# Editing a nanobody against an MmcQ/YjbR family protein

The starting design is a nanobody that sits against the strands of an MmcQ/YjbR family DNA-binding protein from Weiservirinae, mostly through its CDR2 and CDR3 loops. Every structure and every effect on binding described here is predicted by computer, not measured.

Target sequence: MSSFTANDRVAQTILDQIGVPTLMRLGAHKVTRYLDAVTFNVKLAMPGQSRGRIMLAKVTLTPADTYNVSIGYLQRKTLDWVSLTDAEGVYVDSMVEIFRRHAKLA

Starting design: QVQLVESGGGLAQAGGSLRLSCAASGRTSSIIVMAWFRQPPGKEREFVAAGFWSFDSTYYADSVKGRFTISRDNAKNTVYLQMNSLKPEDTAVYYCAATEKLRGLKRVNFKYWGQGTQVTVSS

The predicted pose of the binder on its target:
Amino acid sequence: MSSFTANDRVAQTILDQIGVPTLMRLGAHKVTRYLDAVTFNVKLAMPGQSRGRIMLAKVTLTPADTYNVSIGYLQRKTLDWVSLTDAEGVYVDSMVEIFRRHAKLA
Amino acid sequence: QVQLVESGGGLAQAGGSLRLSCAASGRTSSIIVMAWFRQPPGKEREFVAAGFWSFDSTYYADSVKGRFTISRDNAKNTVYLQMNSLKPEDTAVYYCAATEKLRGLKRVNFKYWGQGTQVTVSS
Repeated sequence: MSSFTANDRVAQTILDQIGVPTLMRLGAHKVTRYLDAVTFNVKLAMPGQSRGRIMLAKVTLTPADTYNVSIGYLQRKTLDWVSLTDAEGVYVDSMVEIFRRHAKLA
Repeated sequence: QVQLVESGGGLAQAGGSLRLSCAASGRTSSIIVMAWFRQPPGKEREFVAAGFWSFDSTYYADSVKGRFTISRDNAKNTVYLQMNSLKPEDTAVYYCAATEKLRGLKRVNFKYWGQGTQVTVSS
């Protein structure tokens, strides 16, 4: 009767690495934990725009012990994904800096 | 690496309700979007509803907004489409779809597909 993963060590480690101060400045909320990933909402603006919007962030730990970071939103009229960030295969320092950089602009 | 199986289709009267299920198995933690599409008779497959992993972010086609609700169970491996206030124009084969990459919610953006379940709404 094992059907689901209860272990969220990877997700919690990622959140700890980004850090509460950074997550708070981003307005992080609606956190969901997966075996190898974490997702959450943030409020950020696209380059060249002053108005922020709610975006979806996902950080995944890969089998190569690197991170994939996806941040963006769905454009409702076109159903296209508008990407703010799409980083693949980065190490922890780069993953954290992505969020710290965005938090400085928030 | 991901398998999707729909169930719950059938015959309904106009104004009635049906609940579709999509069971996902395999490497499901890589999935970032689960969606429902439908193909009405003689028409192209069209978007119905989508949910991101959290399902706090959900999206609906205008034709179903307010009548259909996409949700998941606590386990995150089964996605539902609750269809209320059914109309004859909801008659279609309904497909569950999933993707590992965020590029959009169009048919071309989804990697994994179920076999489909028939929904027929009589007037």

Numbering runs sequentially along each chain, without an antibody scheme. In CDR2, F52 and W53 share the target's L56, and W53 also reaches the target's Y34, T39 and K58. In CDR3, L102, R103 and L105 lie along the target's L79 and W81, while K101 and K106 form salt bridges with the target's E88 and D80. CDR1 contributes I32, against the target's K58.

Edits always name binder residues. Each design is built on the best so far, the reference, and replaces it only if predicted to bind better.

## L105Y

L105 in CDR3 rests on the target's L74 and L79 and shares a backbone hydrogen bond with L79. Is this binder improved by L105Y?

Result: It appears not; predicted binding worsens. No reliable pose emerges. Tyrosine may be too bulky or polar for a spot between two leucines.

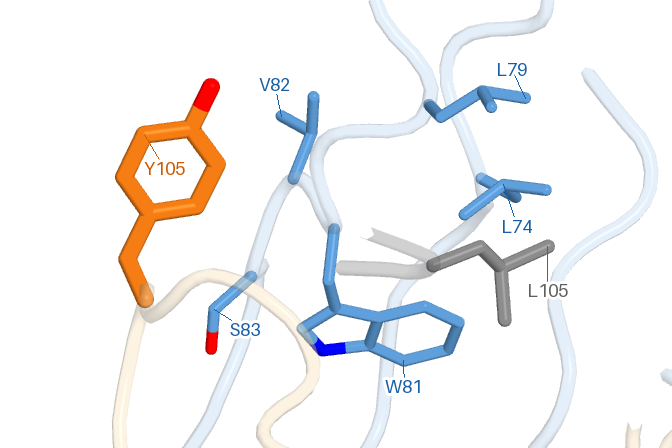
L105Y, laid onto the earlier pose near target L74, L79 and W81, with the old side chain gray, the new one orange and target residues blue. In every panel, a dashed line is a polar contact in that particular model; a bond that most other predictions lack is treated as absent in the text.

## F52S/D56G

In CDR2, F52 lies against the target's L56 and W81, and D56 against the target's K30. Does F52S/D56G make a better or a worse binder?

Result: A worse binder, by prediction, with an uncertain placement. Shedding an aromatic ring and an acid probably removes support, though their shares cannot be separated.

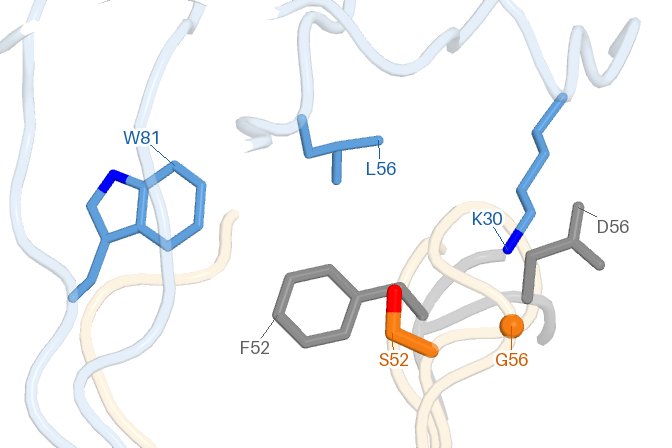
F52S/D56G, with target K30, L56 and W81.

## S54A/F55L

In CDR2, S54 only grazes the target's K30, T32, Y34 and T39, and F55 has no lasting contact. How does S54A/F55L look for binding?

Result: Promising: predicted binding improves greatly, and this becomes the reference. The pose shifts, and A54, L55 and L102 all meet the target's L56. I32 moves from the target's K58 to Y34, E100 gains a backbone hydrogen bond to that K58, and W53 loses its hydrogen bond to the target's Y34 and its contact with T39. Gathering nonpolar groups around an exposed leucine plausibly explains the gain.

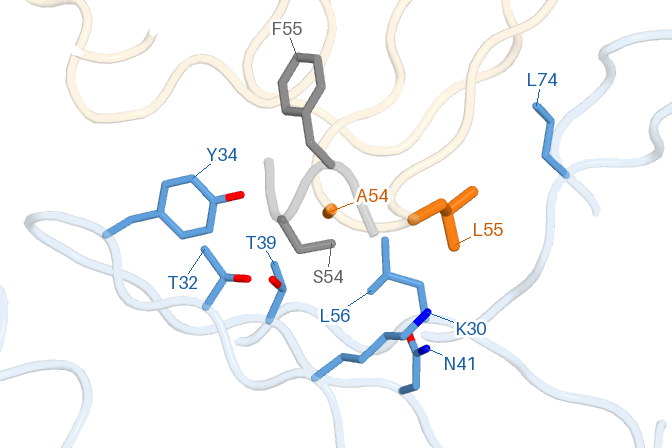
S54A/F55L, with target K30, T32, Y34, T39 and L56.

## R103G

In this pose, R103 of CDR3 merely brushes the target's L74 and W81. Does R103G improve the binder?

Result: It appears so; predicted binding strengthens, and the edit joins the reference. Glycine brushes the same residues, so contacts do not explain the gain. The loop may benefit from less bulk or a freer backbone.

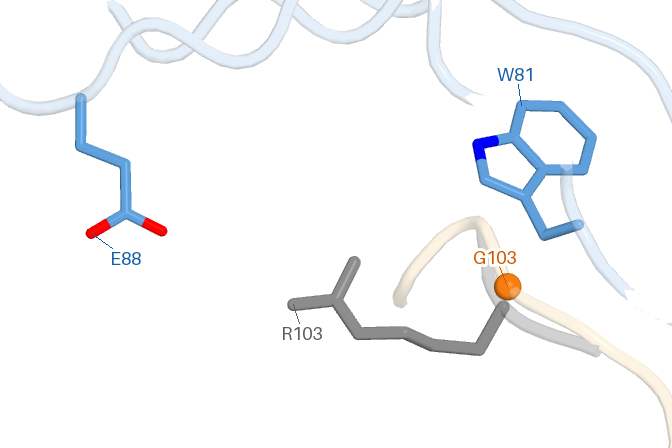
R103G, with target W81 and E88.

## L55G/L105A

L55 covers the target's L56, and L105 holds the target's L74 and L79. Is the binder better or worse with L55G/L105A?

Result: Far worse in the prediction, with no dependable pose. Trimming both leucines probably strips hydrophobic contact from two parts of the interface.

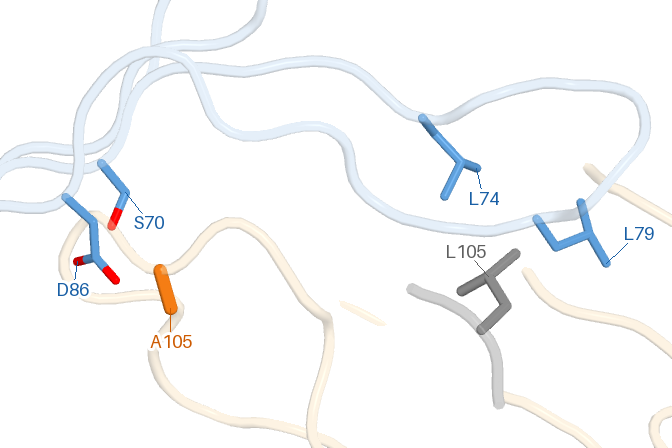
L105A, laid onto the earlier pose near target L74 and L79.

## S29N

S29 in CDR1 lightly touches the target's Y34 and L35. How does S29N look?

Result: Unremarkable, with predicted binding about the same, so the reference stays. Asparagine settles against the target's L35, but this peripheral contact seems to add little.

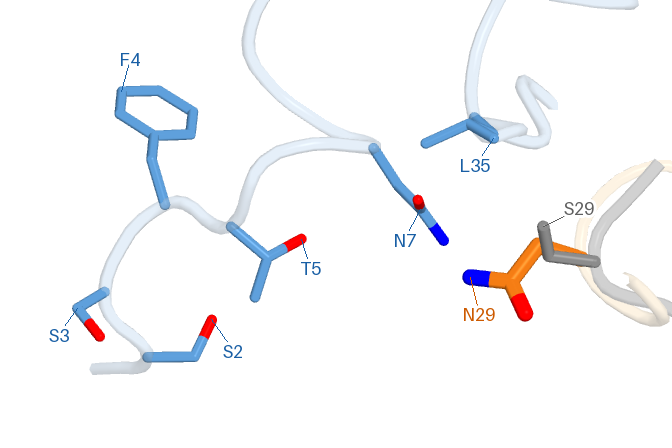
S29N, with target F4 and L35.

## R27V

R27 in CDR1 makes no persistent contact. Is the binder improved by R27V?

Result: It appears not; predicted binding is comparable. Valine also stays clear of the target, which suggests why it matters little. Elsewhere, Y59 loses contact with the target's L79 at no evident cost.

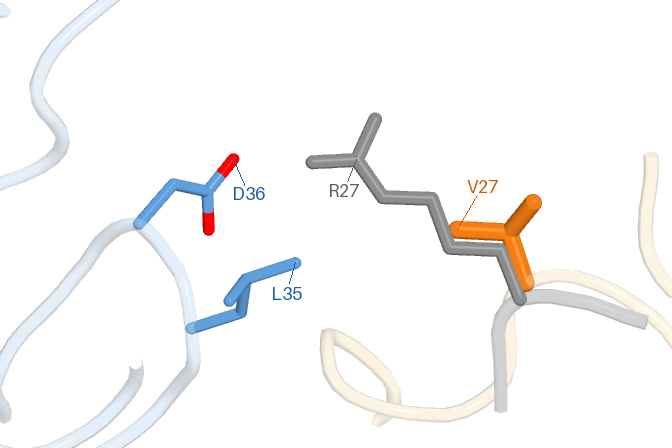
R27V, with target L35 and D36.

## I32S/A54M

I32 leans on the target's Y34, and A54 on the target's T39 and L56. Does I32S/A54M give a better or a worse binder?

Result: A much worse one, as modelled. Methionine keeps alanine's partners, while S32 trades the tyrosine contact for a hydrogen bond to the target's K58. S30 also bonds to that lysine, and K101 pairs with the target's D86 and E88, but L102 leaves the target's S70. Exposed polar bonds compete with water and may not repay lost packing; methionine may also crowd its site.

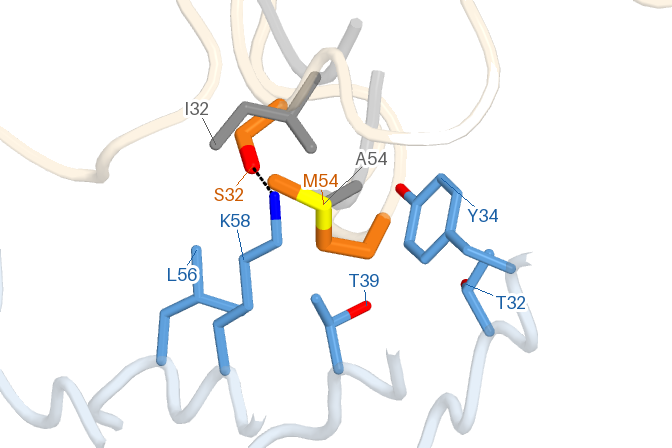
I32S/A54M, with target Y34, T39, L56 and K58.

## G103L

G103 just skims the target's L74 and W81. How does G103L look for binding?

Result: Poor; predicted binding deteriorates. Leucine gains no real contact. Glycine now outperforms both a charged and a hydrophobic side chain, suggesting that small size or flexibility matters here.

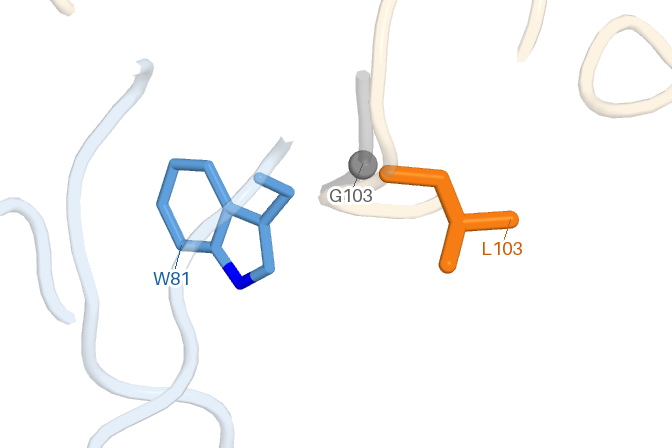
G103L, with target W81.

## S29Y/F52V

S29 grazes the target's Y34 and L35, while F52 sits on the target's L56. Does S29Y/F52V improve the binder?

Result: It appears not; computed binding weakens. Y29 reaches the target's F4 and L35, and K101 pairs with the target's E88, but V52 leaves the target's L56 and scarcely reaches L74. Losing central packing may outweigh gains at the rim, although neither edit is tested alone.

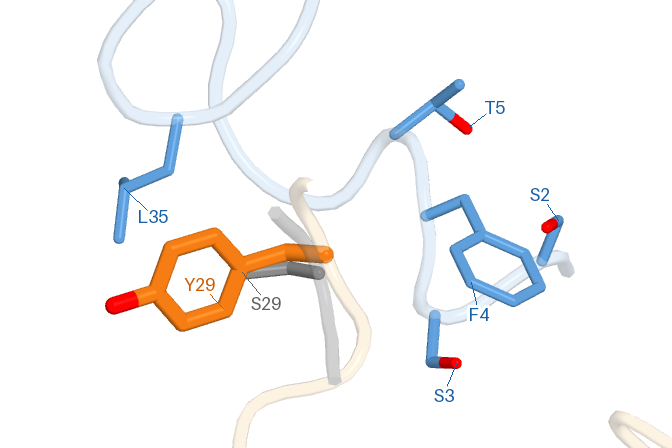
S29Y, with target F4 and L35.

## L105I/K106L

L105 spans the target's L74 and L79, and K106 forms a salt bridge with the target's D80. Is L105I/K106L a change for better or worse?

Result: For much worse, in the prediction. I105 retains the backbone bond and the contact with the target's L74, but no longer packs against L79. L106 takes over that contact at the price of the salt bridge, and L102 leaves the target's S70. Both side-chain shape and charge pairing may matter.

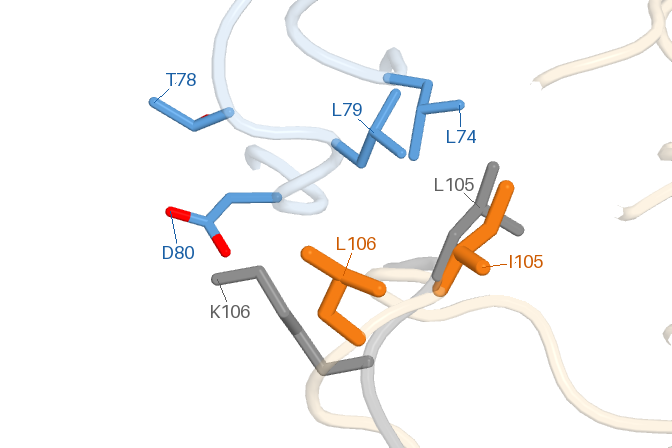
L105I/K106L, with target L74, L79 and D80.

## R27D/I32Y

R27 has no regular partner, and I32 rests on the target's Y34. How does R27D/I32Y look?

Result: Poor; predicted binding falls sharply. D27 remains free, Y32 touches the target's Y34 and K58, and L102 loses the target's S70. The larger ring could disturb the fit, but this pair cannot exclude an effect of the charge reversal.

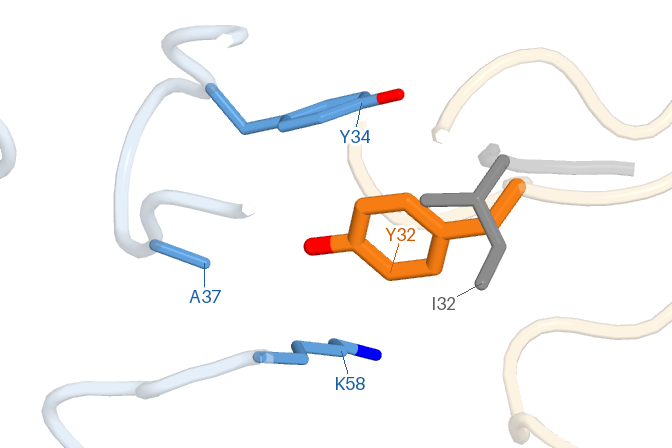
I32Y, with target Y34, A37 and K58.

## T28M/G104D

T28 in CDR1 holds no steady contact, while G104 in CDR3 passes lightly over the target's L74, L79, D80 and W81. Is the binder improved by T28M/G104D?

Result: It appears not; predicted binding is far weaker. M28 finds no partner. D104 hydrogen-bonds to the backbone of the target's W81 but presses against the target's D80, which loses its salt bridge with K106. Repulsion between the acids is a likely cause, despite new contacts from S29 to the target's L35 and from K101 to its E88.

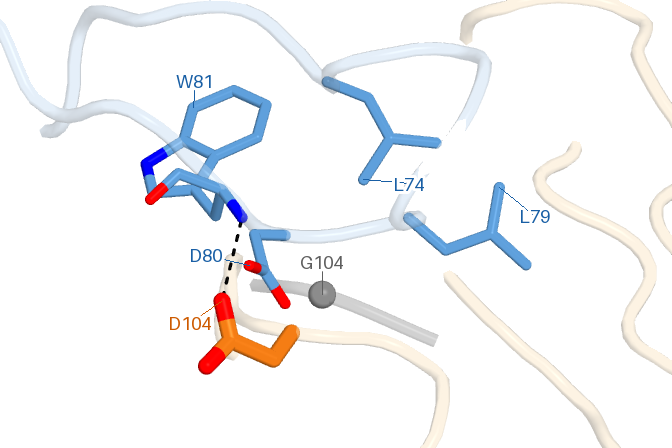
G104D, with target L79, D80 and W81.

## I32Y

I32 packs against the target's Y34. Does I32Y by itself make a better or a worse binder?

Result: A far worse binder, by prediction, so this edit could account for the earlier loss with R27D. Tyrosine still touches the target's Y34, and the contacts offer no explanation. Isoleucine's compact, nonpolar shape may simply fit better.

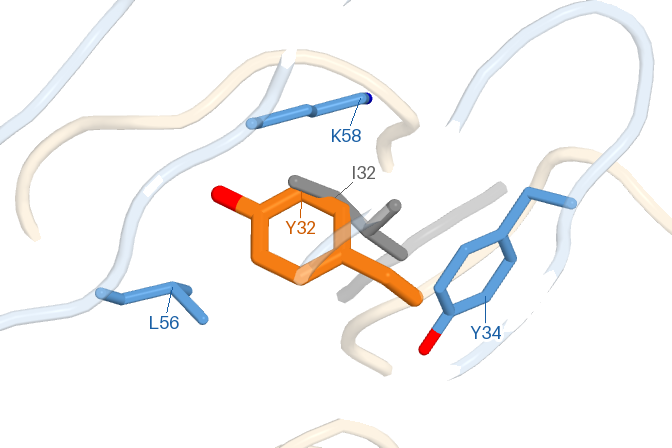
I32Y, with target Y34, L56 and K58.

## M34F/L105N

The binder's M34 in CDR1 has no stable target contact, whereas L105 lies on the target's L74 and L79. How does M34F/L105N look?

Result: Poor; predicted binding drops steeply, and no convincing pose remains. Asparagine is ill suited to a hydrophobic patch, and phenylalanine might disturb the nanobody's own packing.

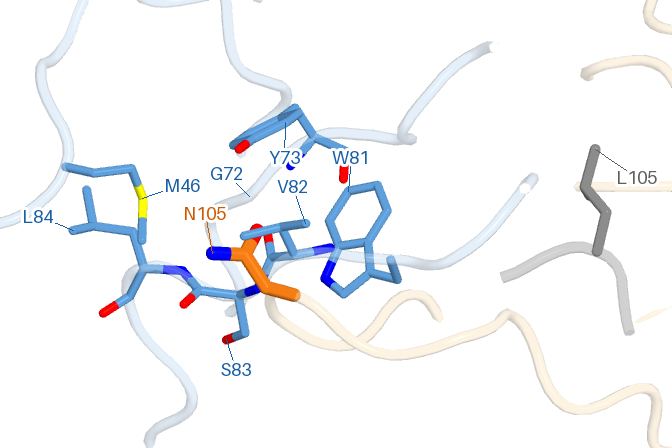
L105N, laid onto the earlier pose near target Y73, W81 and V82.

## Y59K/G103R

Y59 in CDR2 covers the target's L74 and L79, and G103 skims the target's L74 and W81. Does Y59K/G103R improve the binder?

Result: It appears not; predicted binding is much worse and the pose is unresolved. Arginine undoes an earlier gain, while lysine may replace useful aromatic packing with a charge near the target's R76.

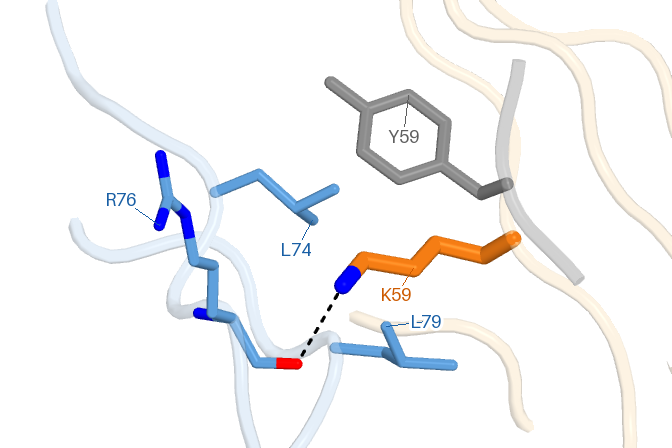
Y59K, with target L74, R76 and L79.

## S29N/G104F

S29 brushes the target's Y34 and L35, and G104 lies close to the target's L74, L79, D80 and W81. Is the binder better or worse with S29N/G104F?

Result: Far worse, as computed, without a trustworthy pose. S29N alone is neutral, which points to G104F. Since the design with aspartate here also suffers, this position may have little room for a side chain.

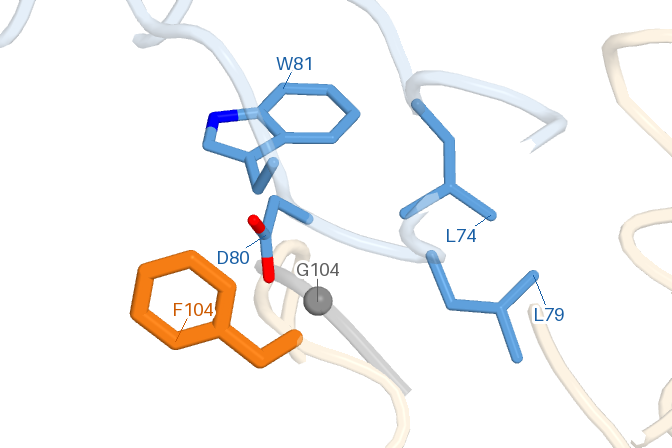
G104F, with target L74, L79, D80 and W81.

## T28K/L55F

T28 has no lasting partner, and L55 rests on the target's L56. How does T28K/L55F look for binding?

Result: Promising: predicted binding improves, and this becomes the reference. K28 makes no steady contact. F55 spreads across the target's T39, F40, N41 and L56 and forms a backbone hydrogen bond with its K30. A54 gains the target's T32, and L102 the target's A57. The ring is a plausible source of the gain, though it is not isolated. Phenylalanine has no steady partner here in the starting design, so its value seems to depend on the pose and its neighbours.

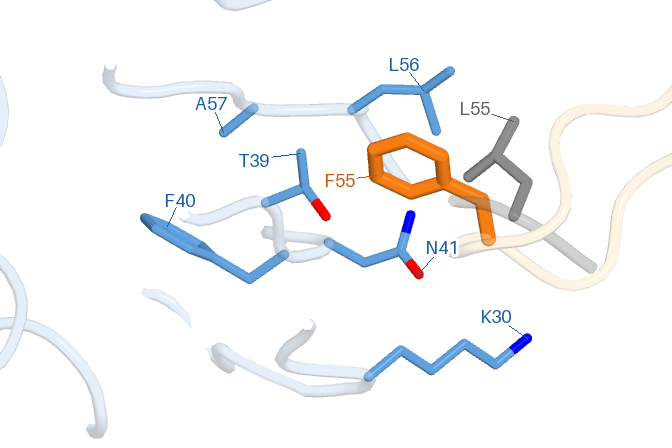
L55F, with target K30, T39, F40, N41 and L56.

## What this target wants

The best design carries T28K, S54A and R103G, with position 55 back to phenylalanine. It is predicted to bind far better than the start, with a confidently modelled interface.

Final design: QVQLVESGGGLAQAGGSLRLSCAASGRKSSIIVMAWFRQPPGKEREFVAAGFWAFDSTYYADSVKGRFTISRDNAKNTVYLQMNSLKPEDTAVYYCAATEKLGGLKRVNFKYWGQGTQVTVSS

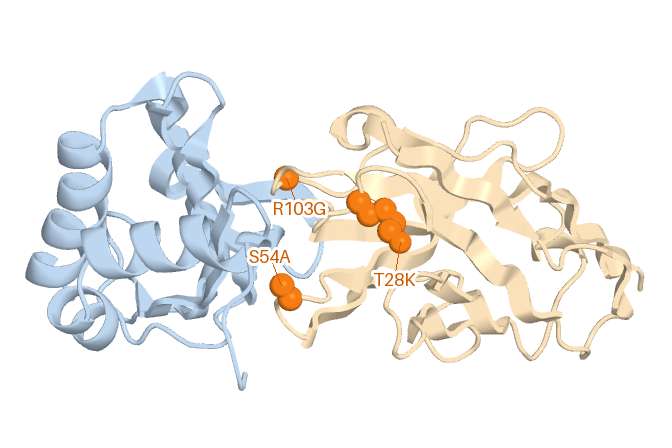
The final complex, with the target pale blue, the binder pale orange and side chains that differ from the start as orange spheres.

The predictions favor hydrophobic cover over two neighbouring patches. Around the target's L56, they favor aromatic F52 and F55 together with L102, and a small A54 alongside. Over the target's L74 and L79, they favor Y59 and L105, helped by framework F47 and a backbone bond from L105. Every design that replaces L105 does worse, though only tyrosine is tried alone.

At the edges, the favored design keeps a compact, nonpolar I32 against the target's Y34 and K58, and a backbone bond from E100 to that lysine. Opposite charges pair D56 with the target's K30, and K106 with the target's D80. Glycine is preferred at binder positions 103 and 104, while positions 27 and 29 tolerate some change.

The predictions argue against bulk at binder positions 32, 103 and 104, an acid beside the target's D80, and giving up central hydrophobic packing for extra contacts at the rim.